# Interface substitutions in a minibinder against a Mucilaginibacter MarR-family regulator

Target, a MarR-family DNA-binding transcriptional regulator from Mucilaginibacter (possibly one domain of it): MNVNESISSQLKRIARLYTRRLSVDLTNLKINGYYEVLLTLYDQKEFLTQKKLSMLLHIDKSRMVNIIYYLTQKGYTYVEQNKLDRREHFVFLSNKGEDIIPLIKSAVLKNNLLLRAGITENEFDSFMTVLSMVENNLLTAL

Starting design, a 68-residue minibinder: QDRYRPANYFIRQMKRLRKEVKSEDMKKKLQQAIEALEAAKKAGDTDEAEKTAQRTMESAFKTLRAEQ

Computed backbone of the complex, before any changes:
Amino acid sequence: MNVNESISSQLKRIARLYTRRLSVDLTNLKINGYYEVLLTLYDQKEFLTQKKLSMLLHIDKSRMVNIIYYLTQKGYTYVEQNKLDRREHFVFLSNKGEDIIPLIKSAVLKNNLLLRAGITENEFDSFMTVLSMVENNLLTAL
Amino acid sequence: QDRYRPANYFIRQMKRLRKEVKSEDMKKKLQQAIEALEAAKKAGDTDEAEKTAQRTMESAFKTLRAEQ
């Protein structure tokens, strides 16, 4: 493989394959691969707006609005006015959204174990270190 | 049911936060806010109790971050 030609292609392909693999286990939930948004809403220790979500996940704001609209139509999220600042709106998990979090976490765990097949612990740690460095280089260049 | 959606959400999340925080003082504050909001639902006027719940949850979030 020509690494210089294919870095962007390979990263995109890995991301698509990862999401497709999770979709096999999560098909009946119809979350359209937006599991990270749901996990972020569940795990964060602050009230979250669509703007904050877009910043945390490095997803542009207009795409985040569409994602939240989709998840809301599926009954997993809803938007509610901030009681202390009426100009601001929070995104919340619904009961249905909270109920599927364990299923999402289980599927992510399973997928991550499959990813490591045939890879030593040292190799995987090195891979994750390099991946983080590449991510930081991109963040710095923005 | 939709009428009390914000109150129901706050009650649910405060119960979860009460289990997660280690601080006994914060657990007590969360329990008081839960009880106040449940009572407000029965009285049919949740506005002030919802504001109190939101402030209490913000404090609980700060407590959780400090405990990590």

The site comprised a strand surface bearing target Y78, E80 and F92, two loops carrying target K45–F47 and N82–L84, and helical edges contributing target Y42, N95 and E98. Binder helix 1 ran across the strands and helical edges, while binder helix 3 met the two loops.

All structures and outcomes were computed by prediction, and none was confirmed by experiment. Every substitution was in the binder, and each mutant was built from and compared with the running best, initially the starting design.

## Helix 1 and the rim of the site

The first mutant was R12Q+Q13V+F61M. Binder R12 had hydrogen-bonded to target N95 and formed a salt bridge with target E98, Q13 had hydrogen-bonded to the same glutamate, and F61 had rested on target K45, E46 and F47. The model indicated severely impaired binding. No reliable pose emerged, so the loss could not be apportioned between the polar contacts and the aromatic ring.

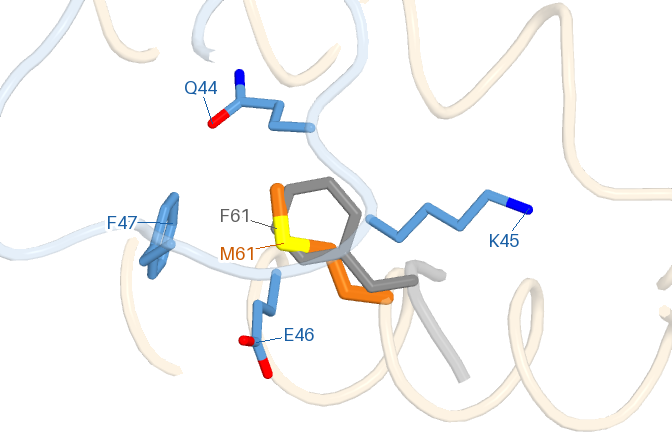
F61M beside target Q44, K45, E46 and F47, with the old side chain in gray, the new one in orange and target residues in blue. These views use one predicted model apiece and draw its polar contacts as dashes; the text follows the consensus of the predictions, so the two can differ.

R16A shortened an arginine that lay against target Y42 and hydrogen-bonded to its backbone. With R16A introduced, predicted affinity held roughly steady, and the substitution was not kept. Alanine made no lasting contact, while binder F10 gained one with target F92. The link to target Y42 therefore appeared dispensable.

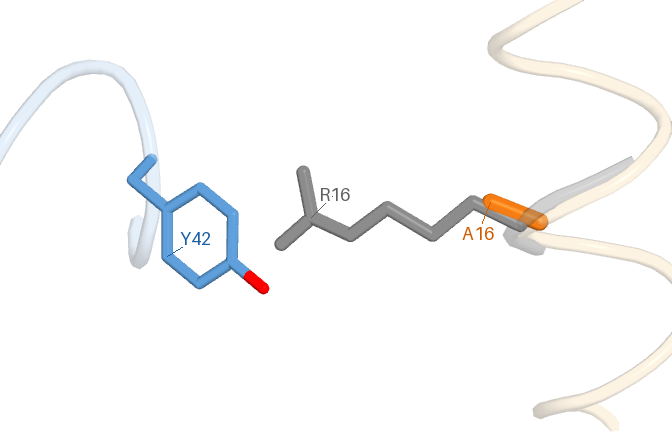
R16A beside target Y42.

R5F+R16Q+E50L altered that arginine along with binder R5, which touched target Y78 and paired with target E80, and binder E50, which paired with target K83. In this mutant, the predicted interaction was weakened. The new phenylalanine and leucine still touched target Y78 and K83, respectively, but both salt bridges were gone, and the glutamine had no steady partner. Given the tolerance of R16A, the lost charge pairs were the likelier cause.

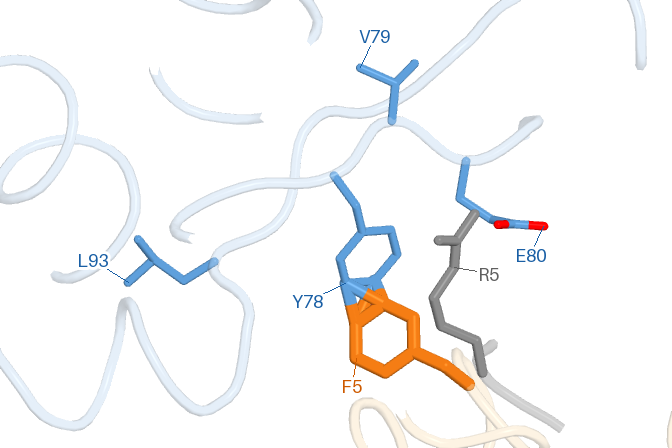
R5F with target Y78, V79, E80 and L93.

## The target's K45–F47 loop and the charged flanks

Q68W replaced the binder's terminal glutamine, which only grazed target K45. As far as predicted binding went, Q68W was detrimental. The tryptophan found no stable contact with the target, and the contacts did not explain the decline.

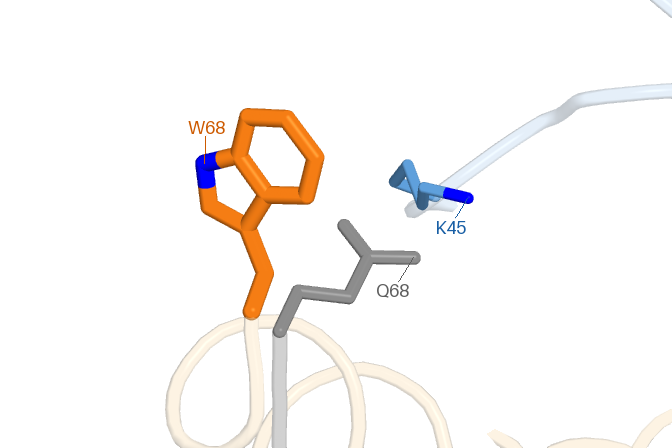
Q68W near target K45.

E58W placed tryptophan in helix 3, where glutamate had lain against target F47. The prediction was greatly impaired binding. The binder could no longer be placed with confidence, possibly because the indole was too large for the space beside that phenylalanine.

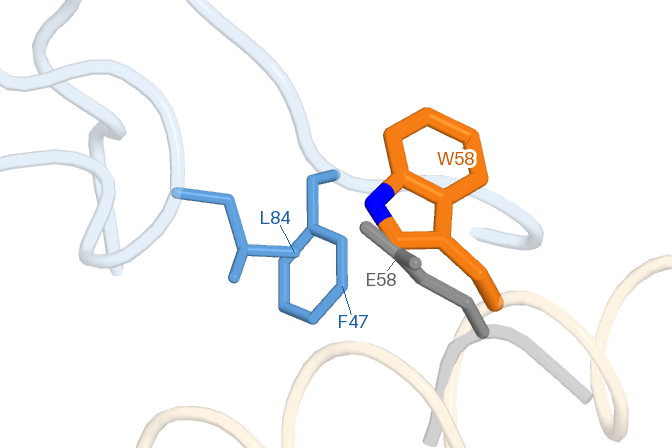
E58W with target F47 and L84.

Y9R+R12K+E50R changed the binder residues that met target F92, target N95 and E98, and target K83, respectively. With these substitutions introduced, computed affinity fell sharply, and no dependable pose remained. Loss of aromatic packing at position 9 and a positive charge facing target K83 were both plausible causes, although this mutant separated neither from R12K.

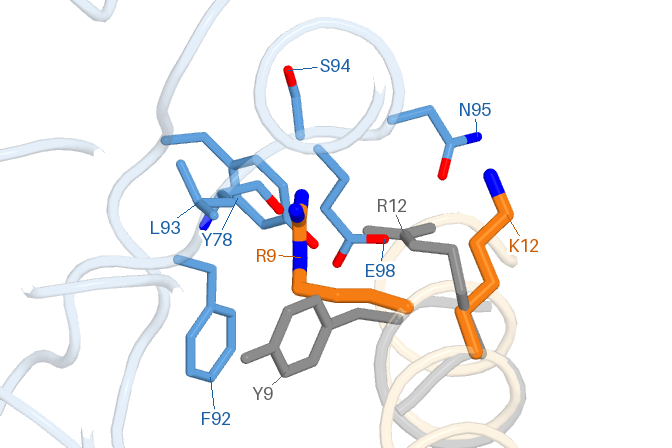
Y9R and R12K, laid onto the earlier design's pose, with target Y78, F92, L93, S94, N95 and E98.

F61L exchanged the ring covering target K45, E46 and F47 for a smaller, branched side chain. In the F61L mutant, the modelled interaction was greatly weakened. Leucine reached only target K45. Hydrophobic character alone seemed insufficient here, and the broad face of phenylalanine was probably needed to span the loop.

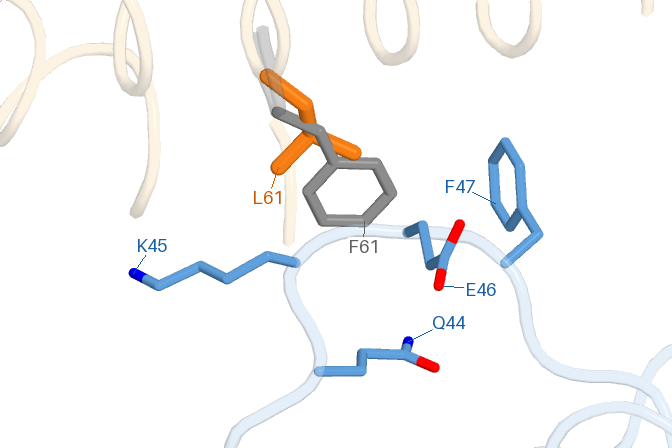
F61L against target Q44, K45, E46 and F47.

## The strand surface and the length of helix 1

P6L replaced a proline early in helix 1 that touched target E80. For predicted binding, P6L was beneficial, and the mutant became the running best. Leucine contacted target K83 and F92, binder F10 also reached target F92, and binder D47 gained a salt bridge with target K83. The longer nonpolar side chain probably filled space between the aromatic ring and the lysine's aliphatic stem.

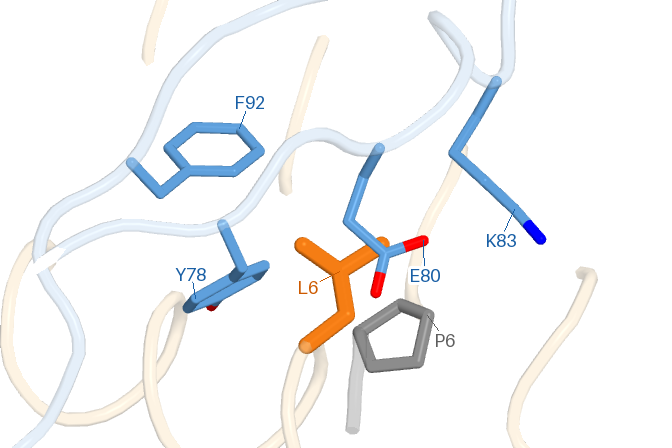
P6L with target Y78, E80, K83 and F92.

N8D+K19P+K22E changed residues in helix 1 and the following loop, none of which had steady contact with the target. The model indicated improved binding, and all three substitutions were carried forward. The new residues likewise stayed off the target. Elsewhere, binder L6 gained contact with target E80 and binder K51 with target K83, while binder F10 left target F92. These shifts offered no clear explanation, though an indirect effect of helix shape or more negative charge was possible.

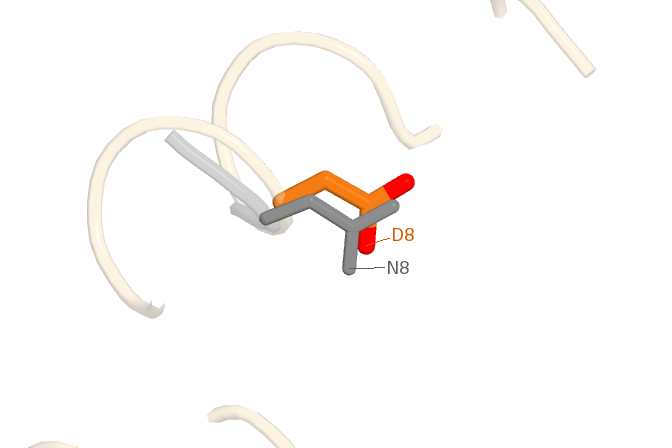
N8D, with no target residue close enough to be drawn.

Q13N+Q32K+D47E shortened a hydrogen-bond partner of target E98, altered a helix 2 residue outside the interface, and lengthened a salt-bridge partner of target K83. With these introduced, predicted affinity was little changed, and the running best stood. Both polar interactions survived, and binder R12 added packing against target E98 and a salt bridge with target D99. Positions 13 and 47 apparently tolerated a small change in length when the functional group was retained.

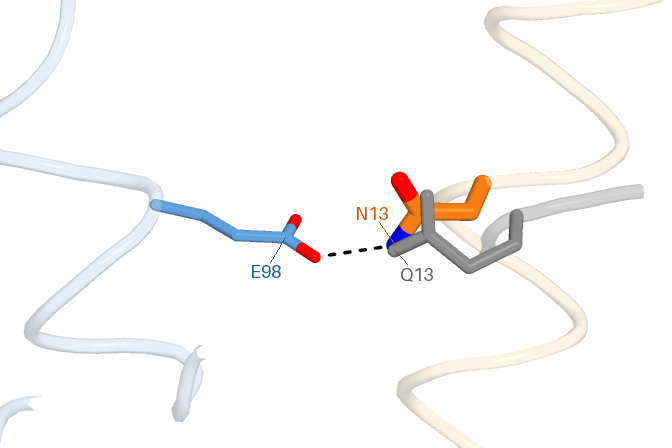
Q13N beside target E98.

Y9I+R12N+R16F altered one face of helix 1. Binder Y9 had touched target F92 and hydrogen-bonded to target Q44, R12 had engaged target N95 and E98, and R16 had lain on target Y42. In this mutant, the computed interaction was much weaker. Isoleucine contacted target F47, Y78 and F92, but positions 12 and 16 disengaged and the pose shifted. Binder Q13 lost target E98, and binder Q54 and E58 lost target F47. The new nonpolar contacts evidently did not compensate for disruption across both helices.

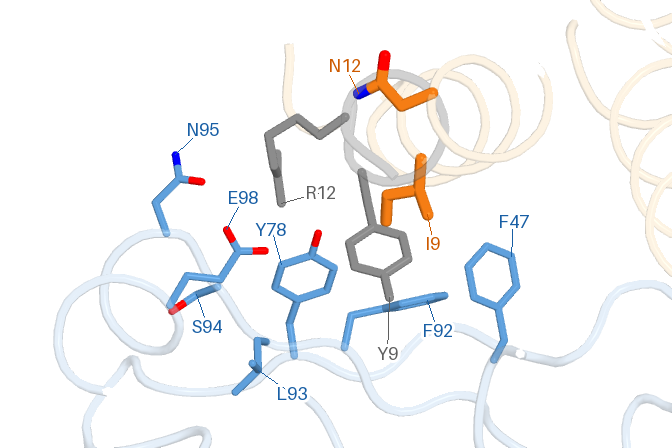
Y9I and R12N with target F47, Y78, F92, L93, S94, N95 and E98.

## The aromatic patch around target F47

Q54M+E58L+R65G altered helix 3. Binder Q54 had sat among target F47, L84 and F90, hydrogen-bonding to target N82 and the backbone of target K83. Binder E58 had touched target F47, and R65 had hydrogen-bonded to the backbone of target K45. In terms of predicted binding, the combination was beneficial, and it became the running best.

Methionine contacted target F47, K83, L84 and F90, leucine lay on target F47, and glycine made no steady contact. Binder Y9 and R12 lost their hydrogen bonds to target Q44 and N95, while binder R16 gained one to target Y42 but approached the like charge of target K45. Nonpolar side chains probably suited the hydrophobic patch better than an amide and a carboxylate, although no substitution was tested alone.

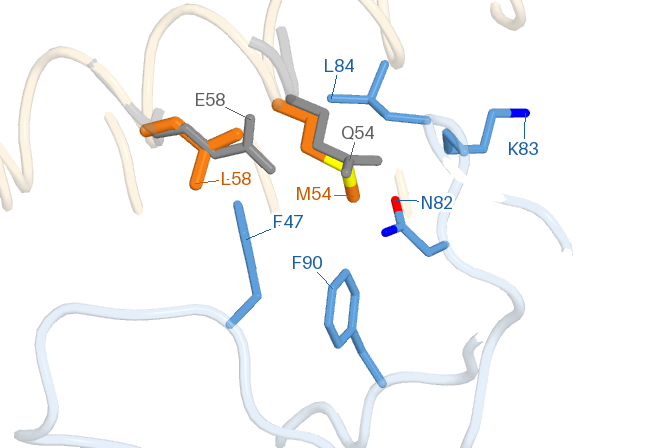
Q54M and E58L with target F47, N82, K83, L84 and F90.

R5F+Y9V+F10W changed the binder's contacts with target Y78 and E80, target F92, and target F47, respectively. The model returned strongly impaired binding and no trustworthy pose. Removal of a charge pair, a smaller residue at position 9 and crowding at position 10 could each have contributed.

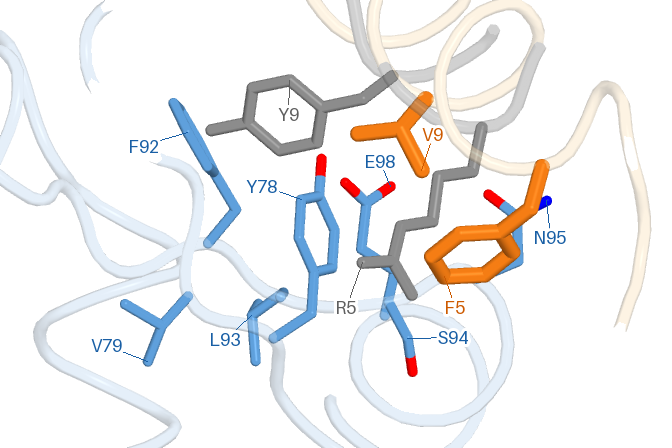
R5F and Y9V with target Y78, V79, F92, L93, S94, N95 and E98.

## The target's N82–L84 loop and its surroundings

E50R reversed the charge of a glutamate that lay against target K83 in a salt bridge. With E50R introduced, predicted affinity fell steeply. Arginine scarcely reached the lysine, which also lost its contacts with binder L6, D47 and M54. Helix 1 gained contacts with target E80, F92 and E98, apparently without compensating. The glutamate probably held target K83 where neighbouring binder residues could use it, whereas arginine repelled it.

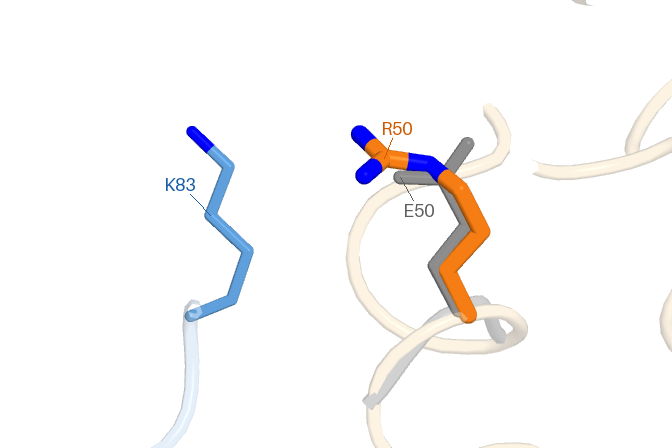
E50R beside target K83.

E38K+M54Q+F61W reversed a non-contacting charge on helix 2, restored glutamine where methionine met target F47, K83, L84 and F90, and enlarged the ring on target K45–F47. In this mutant, the modelled interaction was severely weakened, and the binder's placement became uncertain. Because earlier designs had docked with glutamine at position 54, excess bulk at position 61 was a reasonable but unproven suspect.

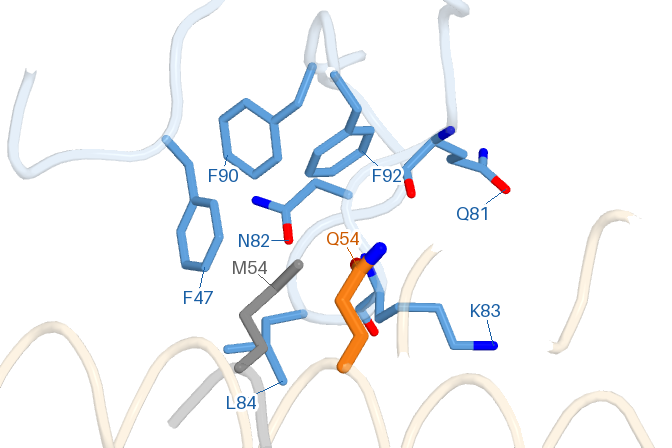
M54Q, laid onto the earlier design's pose, with target F47, Q81, N82, K83, L84, F90 and F92.

L6A+Y9K+L58M replaced the leucine on target K83 and F92, the tyrosine on target F92, and the leucine on target F47. As far as computed binding went, the set was highly detrimental. Alanine merely brushed target E80, while methionine touched target F47 and L84. Lysine retained target F92, hydrogen-bonded to the backbone of target L93 and paired with target E98, but binder Q13 lost its hydrogen bond to that glutamate. The added polar contacts seemed a poor exchange for nonpolar bulk over target F92.

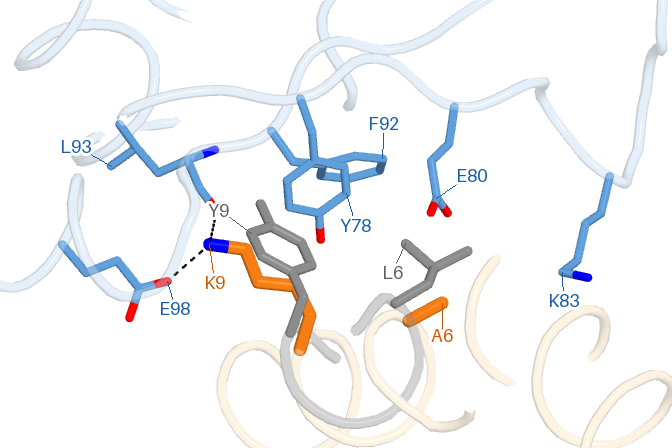
Y9K and L6A with target Y78, E80, K83, F92, L93 and E98.

D47N neutralized a binder aspartate that formed a salt bridge with target K83. The model indicated essentially unaltered binding, and aspartate was retained. Asparagine hydrogen-bonded to the same lysine, suggesting that a neutral polar partner sufficed while binder E50 supplied the negative charge.

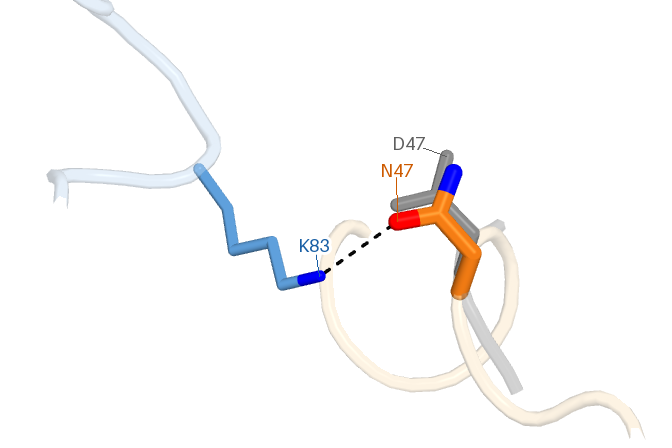
D47N beside target K83.

## Both helices at target F47

L58M, on its own, replaced the leucine resting on target F47. With L58M introduced, expected affinity stayed about level, and the running best was unchanged. Methionine additionally reached target L84 and F90, while binder R16 lost a hydrogen bond to target Y42 and binder L17 lost contact with target K45. Either aliphatic side chain appeared to fit, which pointed to L6A, Y9K or both as the source of the earlier predicted loss.

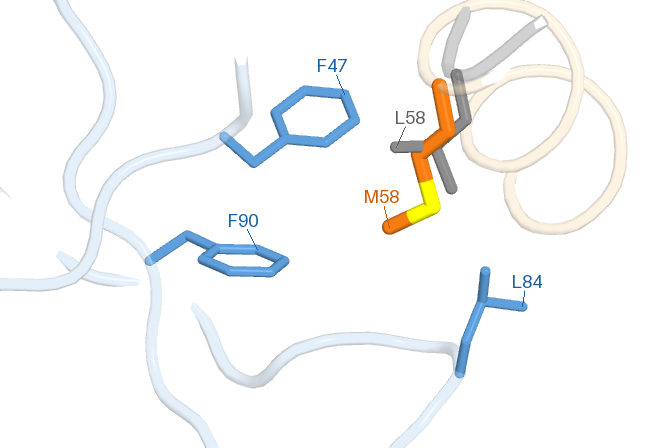
L58M with target F47, L84 and F90.

F10Q+R12D+F61I removed the rings lying on target F47 and target K45–F47 and reversed the charge of the arginine that touched target N95 and paired with target E98. In this mutant, the predicted interaction was far weaker. No credible pose was obtained, consistent with lost aromatic packing, repulsion from target E98, or both.

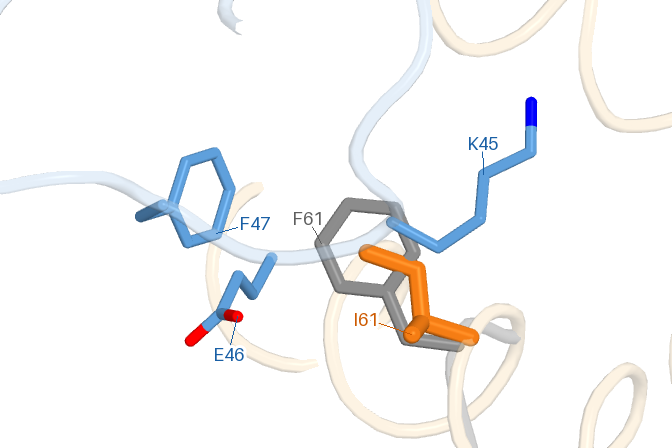
F61I, laid onto the earlier design's pose, with target K45, E46 and F47.

## The interface as a whole

The overall best design carried P6L+N8D+K19P+K22E+Q54M+E58L+R65G. It was predicted to bind far better than the starting design, and its interface was modelled with confidence.

Final sequence: QDRYRLADYFIRQMKRLRPEVESEDMKKKLQQAIEALEAAKKAGDTDEAEKTAMRTMLSAFKTLGAEQ

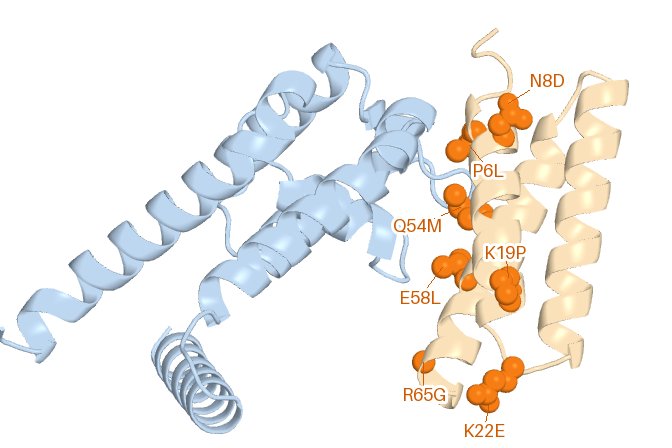
The whole final complex, with the target in pale blue, the binder in pale orange and side chains that differ from the start as orange spheres.

The predictions favored a nonpolar center flanked by complementary charges. On binder helix 3, this meant phenylalanine at position 61 across target K45–F47, methionine at 54 among target F47, L84 and F90, and leucine or methionine at 58. On helix 1, it meant leucine at 6 and tyrosine at 9 over target F92, with phenylalanine at 10 against target F47. At the flanks, glutamate at 50 matched target K83, and arginines at 5 and 12 matched target E80 and E98. Single substitutions supported the preferences at positions 6, 50 and 61, whereas those at 5, 9, 10, 12 and 54 rested on combined changes. Binder positions 16 and 47 were more permissive, and changes outside the contact surface also mattered.

The predictions disfavored leucine at binder position 61, tryptophan at 58 or 68, and a positive charge at 50. Every mutant that replaced binder Y9, R12 or F61 showed a large predicted loss of binding, which argued for preserving those residues while fitting medium-sized nonpolar side chains around them.